Nanobody substitutions against HapK

The target is the REDY-like protein HapK from Pseudomonadota: MSAKTIIVFFNLKSTTDESQYLQWAKESDLPTVNTLSSVSSFEVFKGISIFGQDKPSPWDYFEVIHIDSADAFLNDIQTDEMQKIVEQFQSFAEDAHFIVTENILTA

The starting nanobody, numbered sequentially along its chain: QVQLVESGGGLVQAGGSLRLSCAASGSISSINAMGWYRQAPGKQRELVATITSGGSTNYADSVKGRFTISRDNAKNTVYLQMNSLKPEDTAVYYCYHMGLTRYGPEQYWGQGTQVTVSS

The predicted pose of the binder on its target:
Amino acid sequence: MSAKTIIVFFNLKSTTDESQYLQWAKESDLPTVNTLSSVSSFEVFKGISIFGQDKPSPWDYFEVIHIDSADAFLNDIQTDEMQKIVEQFQSFAEDAHFIVTENILTA
Amino acid sequence: QVQLVESGGGLVQAGGSLRLSCAASGSISSINAMGWYRQAPGKQRELVATITSGGSTNYADSVKGRFTISRDNAKNTVYLQMNSLKPEDTAVYYCYHMGLTRYGPEQYWGQGTQVTVSS
């Protein structure tokens, strides 16, 4: 059973205040998810620009979540606290895509 | 697009048993969790028990040792065996399904079934 990395990309809804999302992510999302036993790290990246161009990123934000397995992660999020986190993320974000990956080429 | 069909609620005397069932249909992700939450009048909804497609379980402390959750993955059906029922178990029990999809976690709720435990 190999570790996985979830790569997420999404936009904020037009109704979302970005500063409210960022405060929530810093105070709730990141601390809560990073304490889950199946999660070794969880980081959020803001899309800045297309490399080499003065064009905005096609996605507002990216998340990288390193997990032991999809089933273990799913089990960890079956709590009242995590259900609230999931609902709050969905209230801020639209067009989210969750891609499960694994590291297959390691030096 | 998950539909949940609940059954098995009702009225029972304290110390008795009930078995709840919930069948999921529609677009079911291969990685999912199913189970029950409950809500008593004037109280917040609380987790009762969940089970993942891989067999991992969670139970509320108040039901450990009395309730057992199980599932039949071929039927996408989850069962809650409730033994040694107490009046404080009286609540509406909501079937719950969470699937991991390309759009993230997606949650679905049943319409609820009443469980009443008389003293």
């Amino acid at each position: 059973m190999s570790a996985k990395t979830i790569i997420v990309f999404f936009n904020l809804k037009s109704t979302t205040d970005e500063s409210q999302y960022l405060q929530w992510a810093k105070e709730s999302d990141l601390p809560t998810v990073n304490t889950l036993s199946s999660v070794s790290s969880f980081e959020v990246f803001k899309g800045i620009s297309i490399f080499g161009q003065d064009k905005p990123s096609p996605w507002d934000y990216f998340e990288v979540i390193h997990i032991d397995s999809a089933d273990a992660f799913l089990n960890d999020i079956q709590t009242d606290e995590m259900q609230k986190i999931v609902e709050q993320f969905q209230s801020f974000a639209e067009d989210a895509h969750f891609i499960v990956t694994e590291n297959i080429l390691t030096a | 697009q998950v539909q949940l069909v609940e059954s098995g609620g009702g009225l029972v005397q304290a110390g008795g048993s009930l078995r709840l069932s919930c069948a999921a249909s529609g677009s079911i992700s291969s990685i999912n969790a199913m189970g029950w939450y409950r809500q008593a009048p004037g109280k917040q909804r609380e987790l009762v028990a969940t089970i993942t497609s891989g067999g991992s379980t969670n139970y509320a402390d108040s039901v450990k040792g009395r309730f057992t959750i199980s599932r039949d993955n071929a039927k996408n059906t989850v069962y809650l065996q409730m033994n040694s029922l107490k009046p404080e178990d009286t609540a509406v029990y909501y079937c719950y399904h969470m699937g991991l999809t390309r759009y993230g976690p997606e949650q679905y709720w049943g319409q609820g079934t009443q469980v009443t435990v008389s003293s």

All structures and binding changes here are computed predictions, and none has been confirmed by measurement.

1. Q: With S53->Y, G54->T and T57->Y in CDR2, how does the nanobody bind compared with the starting design? A: It is predicted to bind more weakly, so the start is kept. Binder Y53 reaches target L74, and T54 packs against and hydrogen-bonds to target D71, replacing the glycine's backbone bond. Y57 finds no lasting partner. Despite some gains nearby, binder S56 loses its bond to D71, so the larger residues may unsettle the loop.

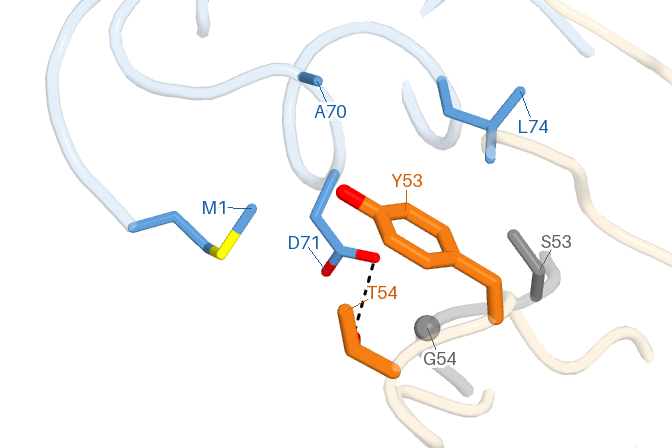
S53->Y and G54->T near target A70, D71 and L74, with old side chains in gray, new ones in orange and target residues in blue. Here and below, any dashes link polar atoms that lie close in one sampled model; the text follows the consensus of the predictions, so the two can differ.

2. Q: Does combining S56->T in CDR2 with Y103->R and P105->L in CDR3 weaken binding? A: Yes, in the prediction it does, and the set is dropped. Binder T56 preserves the serine's contacts with target D71 and N75, while R103, like the tyrosine, only grazes the target. L105 still touches target V86 and Q90 but trades F98 for I77. Losing the proline's rigidity and its fit against the aromatic ring may contribute.

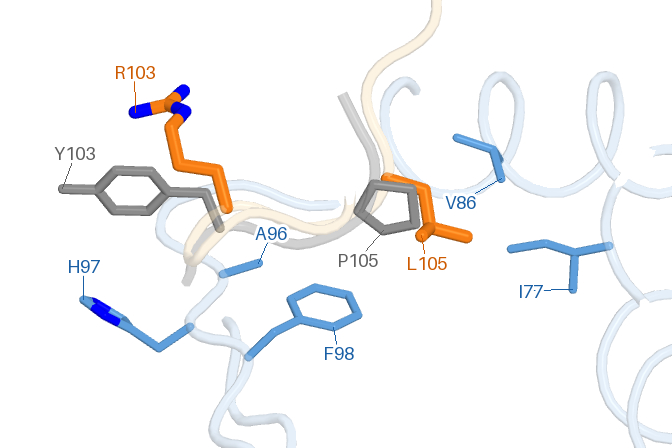
P105->L and Y103->R with target I77, V86, A96, H97 and F98.

3. Q: Would you expect I31->V in CDR1, with Y96->S and L100->R in CDR3, to destabilise the complex? A: Yes, it is likely much less stable, and the variant is discarded. No reliable bound structure emerges. Beforehand, binder I31 rests on target A70, Y96 hydrogen-bonds to target Q78, and L100 lies against target L74. A charged arginine is a poor match for that leucine, though this step cannot separate the substitutions.

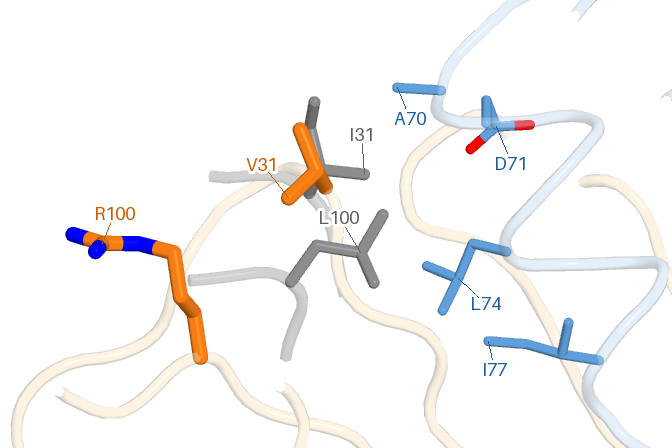
L100->R and I31->V, overlaid on the earlier design's pose, near target A70, D71, L74 and I77.

4. Q: How does a variant with S53->E in CDR2 and L100->T and G104->A in CDR3 compare with the best design so far? A: Its predicted binding is far weaker, and it is set aside. Its placement is too uncertain to read contacts from. Plausibly, threonine covers target L74 less well than leucine, glutamate is repelled by target D71, or alanine restricts the loop near target F98.

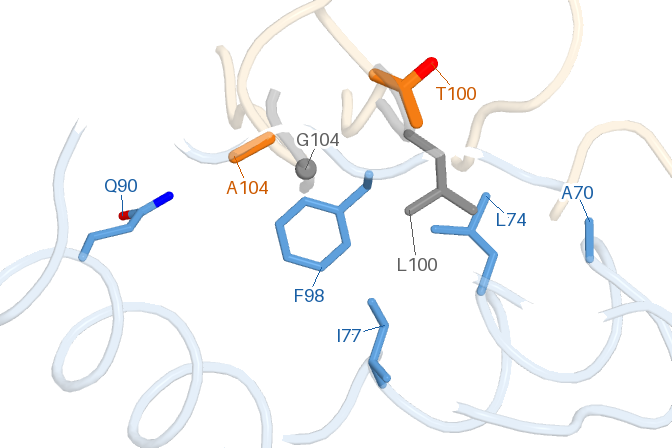
L100->T and G104->A with target A70, L74, I77, Q90 and F98.

5. Q: Does G54->R alone, in CDR2, weaken binding? A: Yes, by a wide predicted margin, so glycine stays. Arginine lies against target M1 and D71, but the backbone hydrogen bond to D71 disappears, as does the bond from binder N58 to the backbone of target N75. An opposite charge looks attractive beside an aspartate, yet the long side chain seems to spoil the loop's close fit.

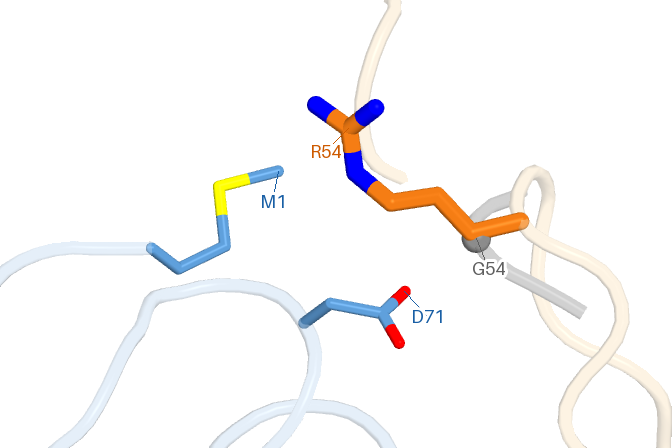
G54->R beside target M1 and D71.

6. Q: Would you expect T101->I in CDR3 to destabilise the complex? A: Yes, the complex is likely destabilised, and threonine is retained. Either side chain only skims target F98, so the added hydrophobic surface finds little to cover. Binder I31 also loses touch with target A70, but the contacts offer no clear explanation.

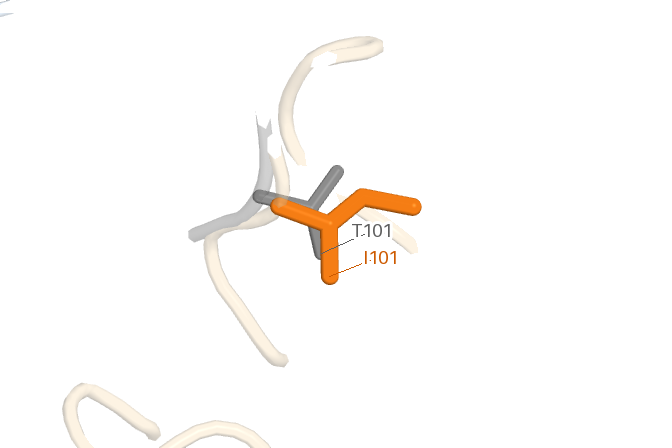
T101->I, with no target residue near enough to be drawn.

7. Q: How does the nanobody bind with R102->Y, G104->S and Q107->N in CDR3? A: It is modelled to bind more weakly than the best design so far, which stands. Binder position 102 loses its backbone pairing with the target strand at F98, and S104 adds no real contact. The shorter N107 no longer hydrogen-bonds to target Q83. Binder P105 and W109 also leave target V86 and Q83, respectively, suggesting a general loosening of the loop.

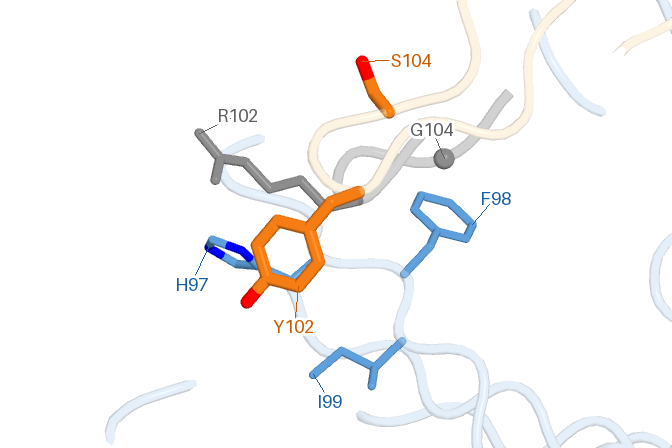
R102->Y and G104->S near target H97, F98 and I99.

8. Q: Does G104->Y, in CDR3, weaken binding? A: Yes, the computed loss is large, and glycine remains. Where glycine hardly meets the target, tyrosine packs against target V86, F89, Q90 and F98 and hydrogen-bonds to the V86 backbone. However, binder P105 loses its backbone bond to Q90, and W109 leaves target Q83. New contacts can mislead: the ring may win its place by displacing the loop.

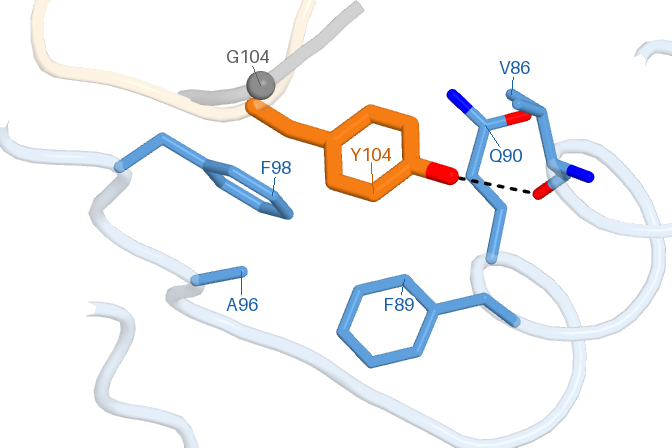
G104->Y among target V86, F89, Q90, A96 and F98.

9. Q: Would you expect S56->M in CDR2, with Y96->S and Q107->K in CDR3, to destabilise the complex? A: No, the complex is likely stabilised, and this becomes the best design so far. Binder M56 gives up the serine's hydrogen bond to target D71 but lies across target A72 and N75, which suits a flexible, nonpolar side chain. K107 keeps a hydrogen bond to target Q83 and also packs against it, while binder W109 loses that contact. S96 drops the tyrosine's bond to target Q78, and framework residue Y37 gains one to the Q78 backbone. The credit belongs to the set as a whole.

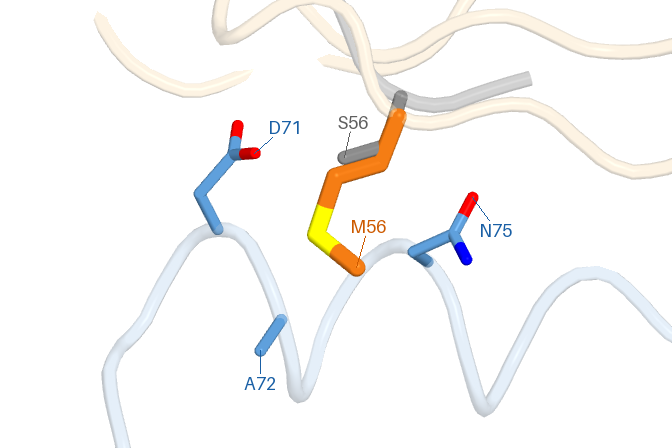
S56->M beside target D71, A72 and N75.

10. Q: How does the S53->A variant, in CDR2, compare with the best design so far? A: It is predicted to bind about equally well, and is not adopted. Serine and alanine alike only brush target D71, so the hydroxyl appears dispensable. Binder Y103 loses its packing on target H97 without evident cost.

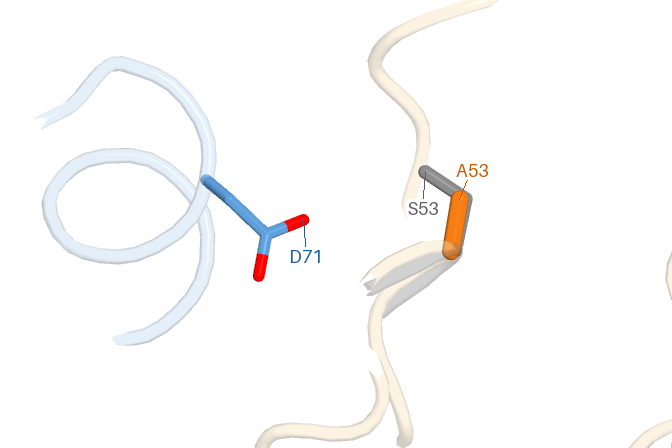
S53->A near target D71.

11. Q: Does R102->Y on its own, in CDR3, weaken binding? A: No, it strengthens predicted binding and is carried forward. Binder Y102 keeps the backbone pairing with target F98 and adds packing against H97 and I99, although binder P105 leaves target I77. The flat ring probably covers this strand better than arginine does. In step 7 the same substitution has different companions and the pairing is lost, so a group's result need not describe each member.

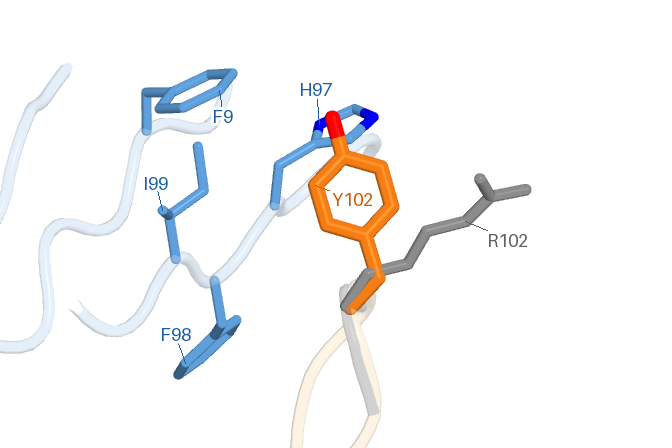
R102->Y with target F9, H97, F98 and I99.

12. Q: Would you expect G54->D in CDR2, with L100->K and Y103->L in CDR3, to destabilise the complex? A: Yes, probably severely, and none is kept. The prediction gives no trustworthy binding arrangement. Aspartate would face the like charge of target D71, lysine would bring a charge to nonpolar target A70 and L74, and leucine removes the ring resting on target H97. Any of these could contribute.

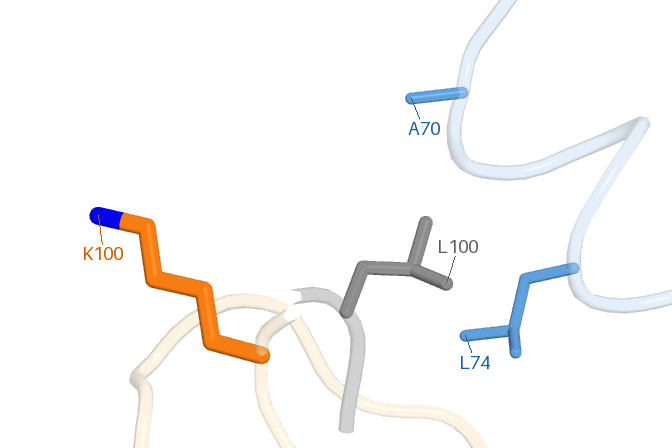
L100->K, overlaid on the earlier design's pose, near target A70 and L74.

13. Q: How does the nanobody bind with K107->D in CDR3? A: It is expected to bind more weakly than the best design so far, so lysine stays. Lysine packs against and hydrogen-bonds to target Q83, whereas aspartate holds no stable contact. Binder N58 also loses its bonds to target N75. Since glutamine makes the Q83 bond and asparagine does not, reach may matter more than charge.

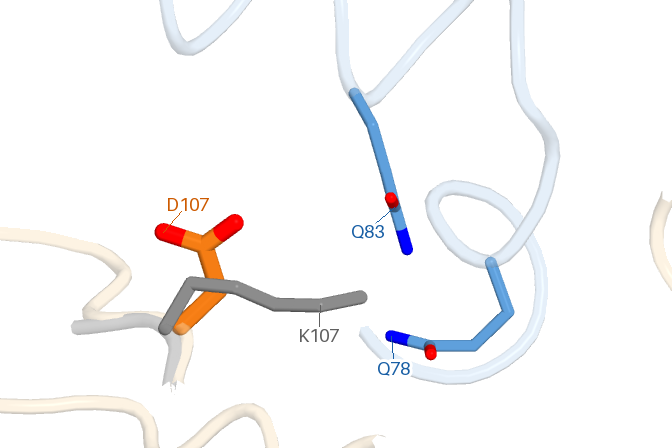
K107->D near target Q78 and Q83.

14. Q: Does T50->V, in CDR2, weaken binding? A: Yes, according to the model, and threonine is kept. The similarly shaped valine still packs on target Q78, but framework residue L47 loses its contacts with target Q78 and D80, and binder T52 leaves target L74. The hydroxyl may suit the polar surroundings of Q78, even without a direct hydrogen bond to the target.

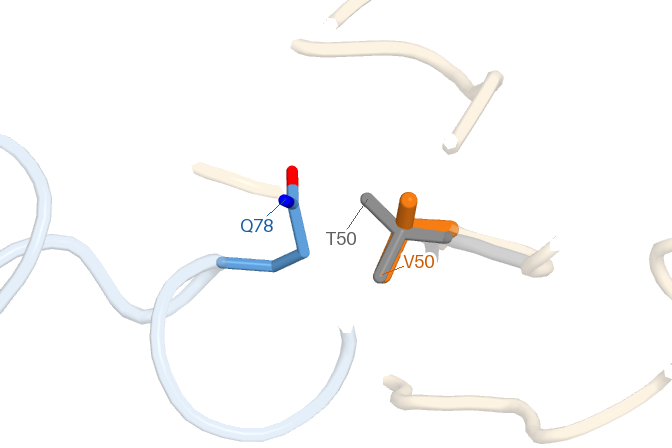
T50->V beside target Q78.

15. Q: Would you expect M56->S in CDR2, with M98->L and Y103->R in CDR3, to destabilise the complex? A: Yes, stability likely falls, and the set is rejected. Binder S56 hydrogen-bonds to target N75 but gives up the methionine's packing on A72 and N75. L98 retains target L74 and I77 and adds Q78, while R103 loses the packing on target H97. Binder L47 also parts from target Q78 and D80. Lost packing is a plausible cause, though no substitution can be singled out.

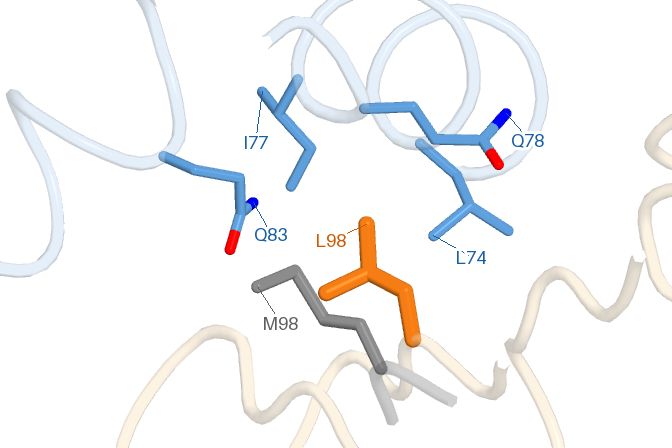
M98->L with target L74, I77, Q78 and Q83.

16. Q: How does the L100->I variant, in CDR3, compare with the best design so far? A: Its predicted binding is weaker, so leucine remains. Isoleucine keeps target L74 but exchanges A70 for F73, and binder T52 loses its own contact with L74. These side chains differ only in branching, which suggests that this patch selects for shape as well as hydrophobicity.

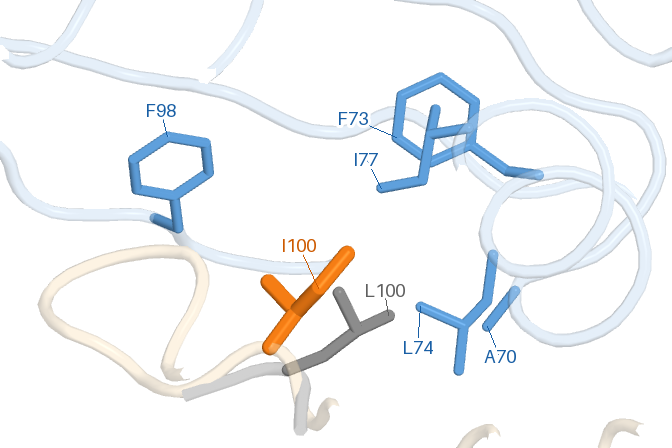
L100->I among target A70, F73, L74, I77 and F98.

17. Q: Does combining I31->V in CDR1 with G54->A and T57->I in CDR2 weaken binding? A: No, predicted binding looks about the same, and the set is not taken up. Binder V31 still rests on target A70, and I57, like threonine, scarcely meets target N75. A54 preserves the backbone bond to target D71 and adds packing there, though binder T52 leaves target L74. Position 54 apparently has room for a methyl group.

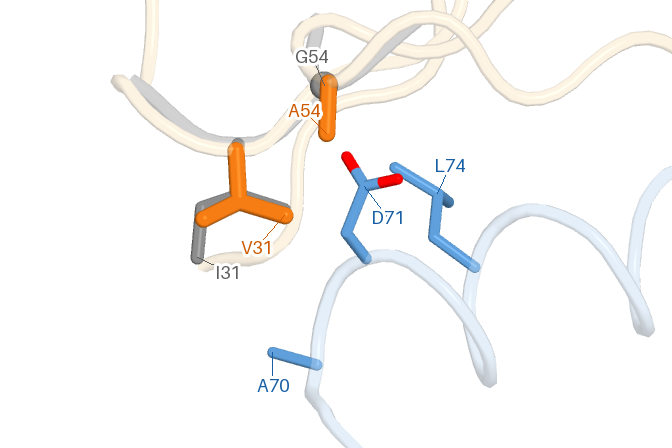
I31->V and G54->A near target A70, D71 and L74.

The best design overall carries S56->M, Y96->S and Q107->K from step 9 and R102->Y from step 11. It is predicted to bind far better than the start, with a confidently modelled interface.

Its sequence is: QVQLVESGGGLVQAGGSLRLSCAASGSISSINAMGWYRQAPGKQRELVATITSGGMTNYADSVKGRFTISRDNAKNTVYLQMNSLKPEDTAVYYCSHMGLTYYGPEKYWGQGTQVTVSS

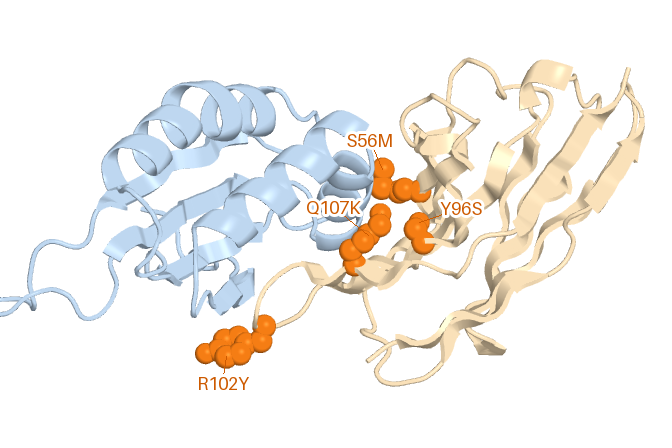
The whole final complex, with the target in pale blue, the binder in pale orange and side chains that differ from the start as orange spheres.

Along the target's helical surface from A70 to Q78, the predictions favor well-fitted nonpolar side chains at binder I31, A33, M98 and especially L100, with M56 covering target A72 and N75. They also favor polar partners: binder T52 and the backbone of a small residue at 54 for target D71, N58 for N75, and T50 beside Q78. Framework residues Y37 and L47 add backbone-mediated bonds at target Q78 and D80.

At the target strand from H97 to I99, the predictions favor tyrosines at binder 102 and 103, with the backbone pairing to F98 intact. Binder P105 fits against target V86 and F98 and bonds to Q90, while target Q83 appears to want a long hydrogen-bond donor such as binder K107.

The predictions argue against bulk at binder 54 or 104, short side chains at 107, and nonpolar replacements for T50 or T101. Every variant that replaces L100 fares worse, and those with a polar or charged residue there, always alongside other substitutions, fare far worse.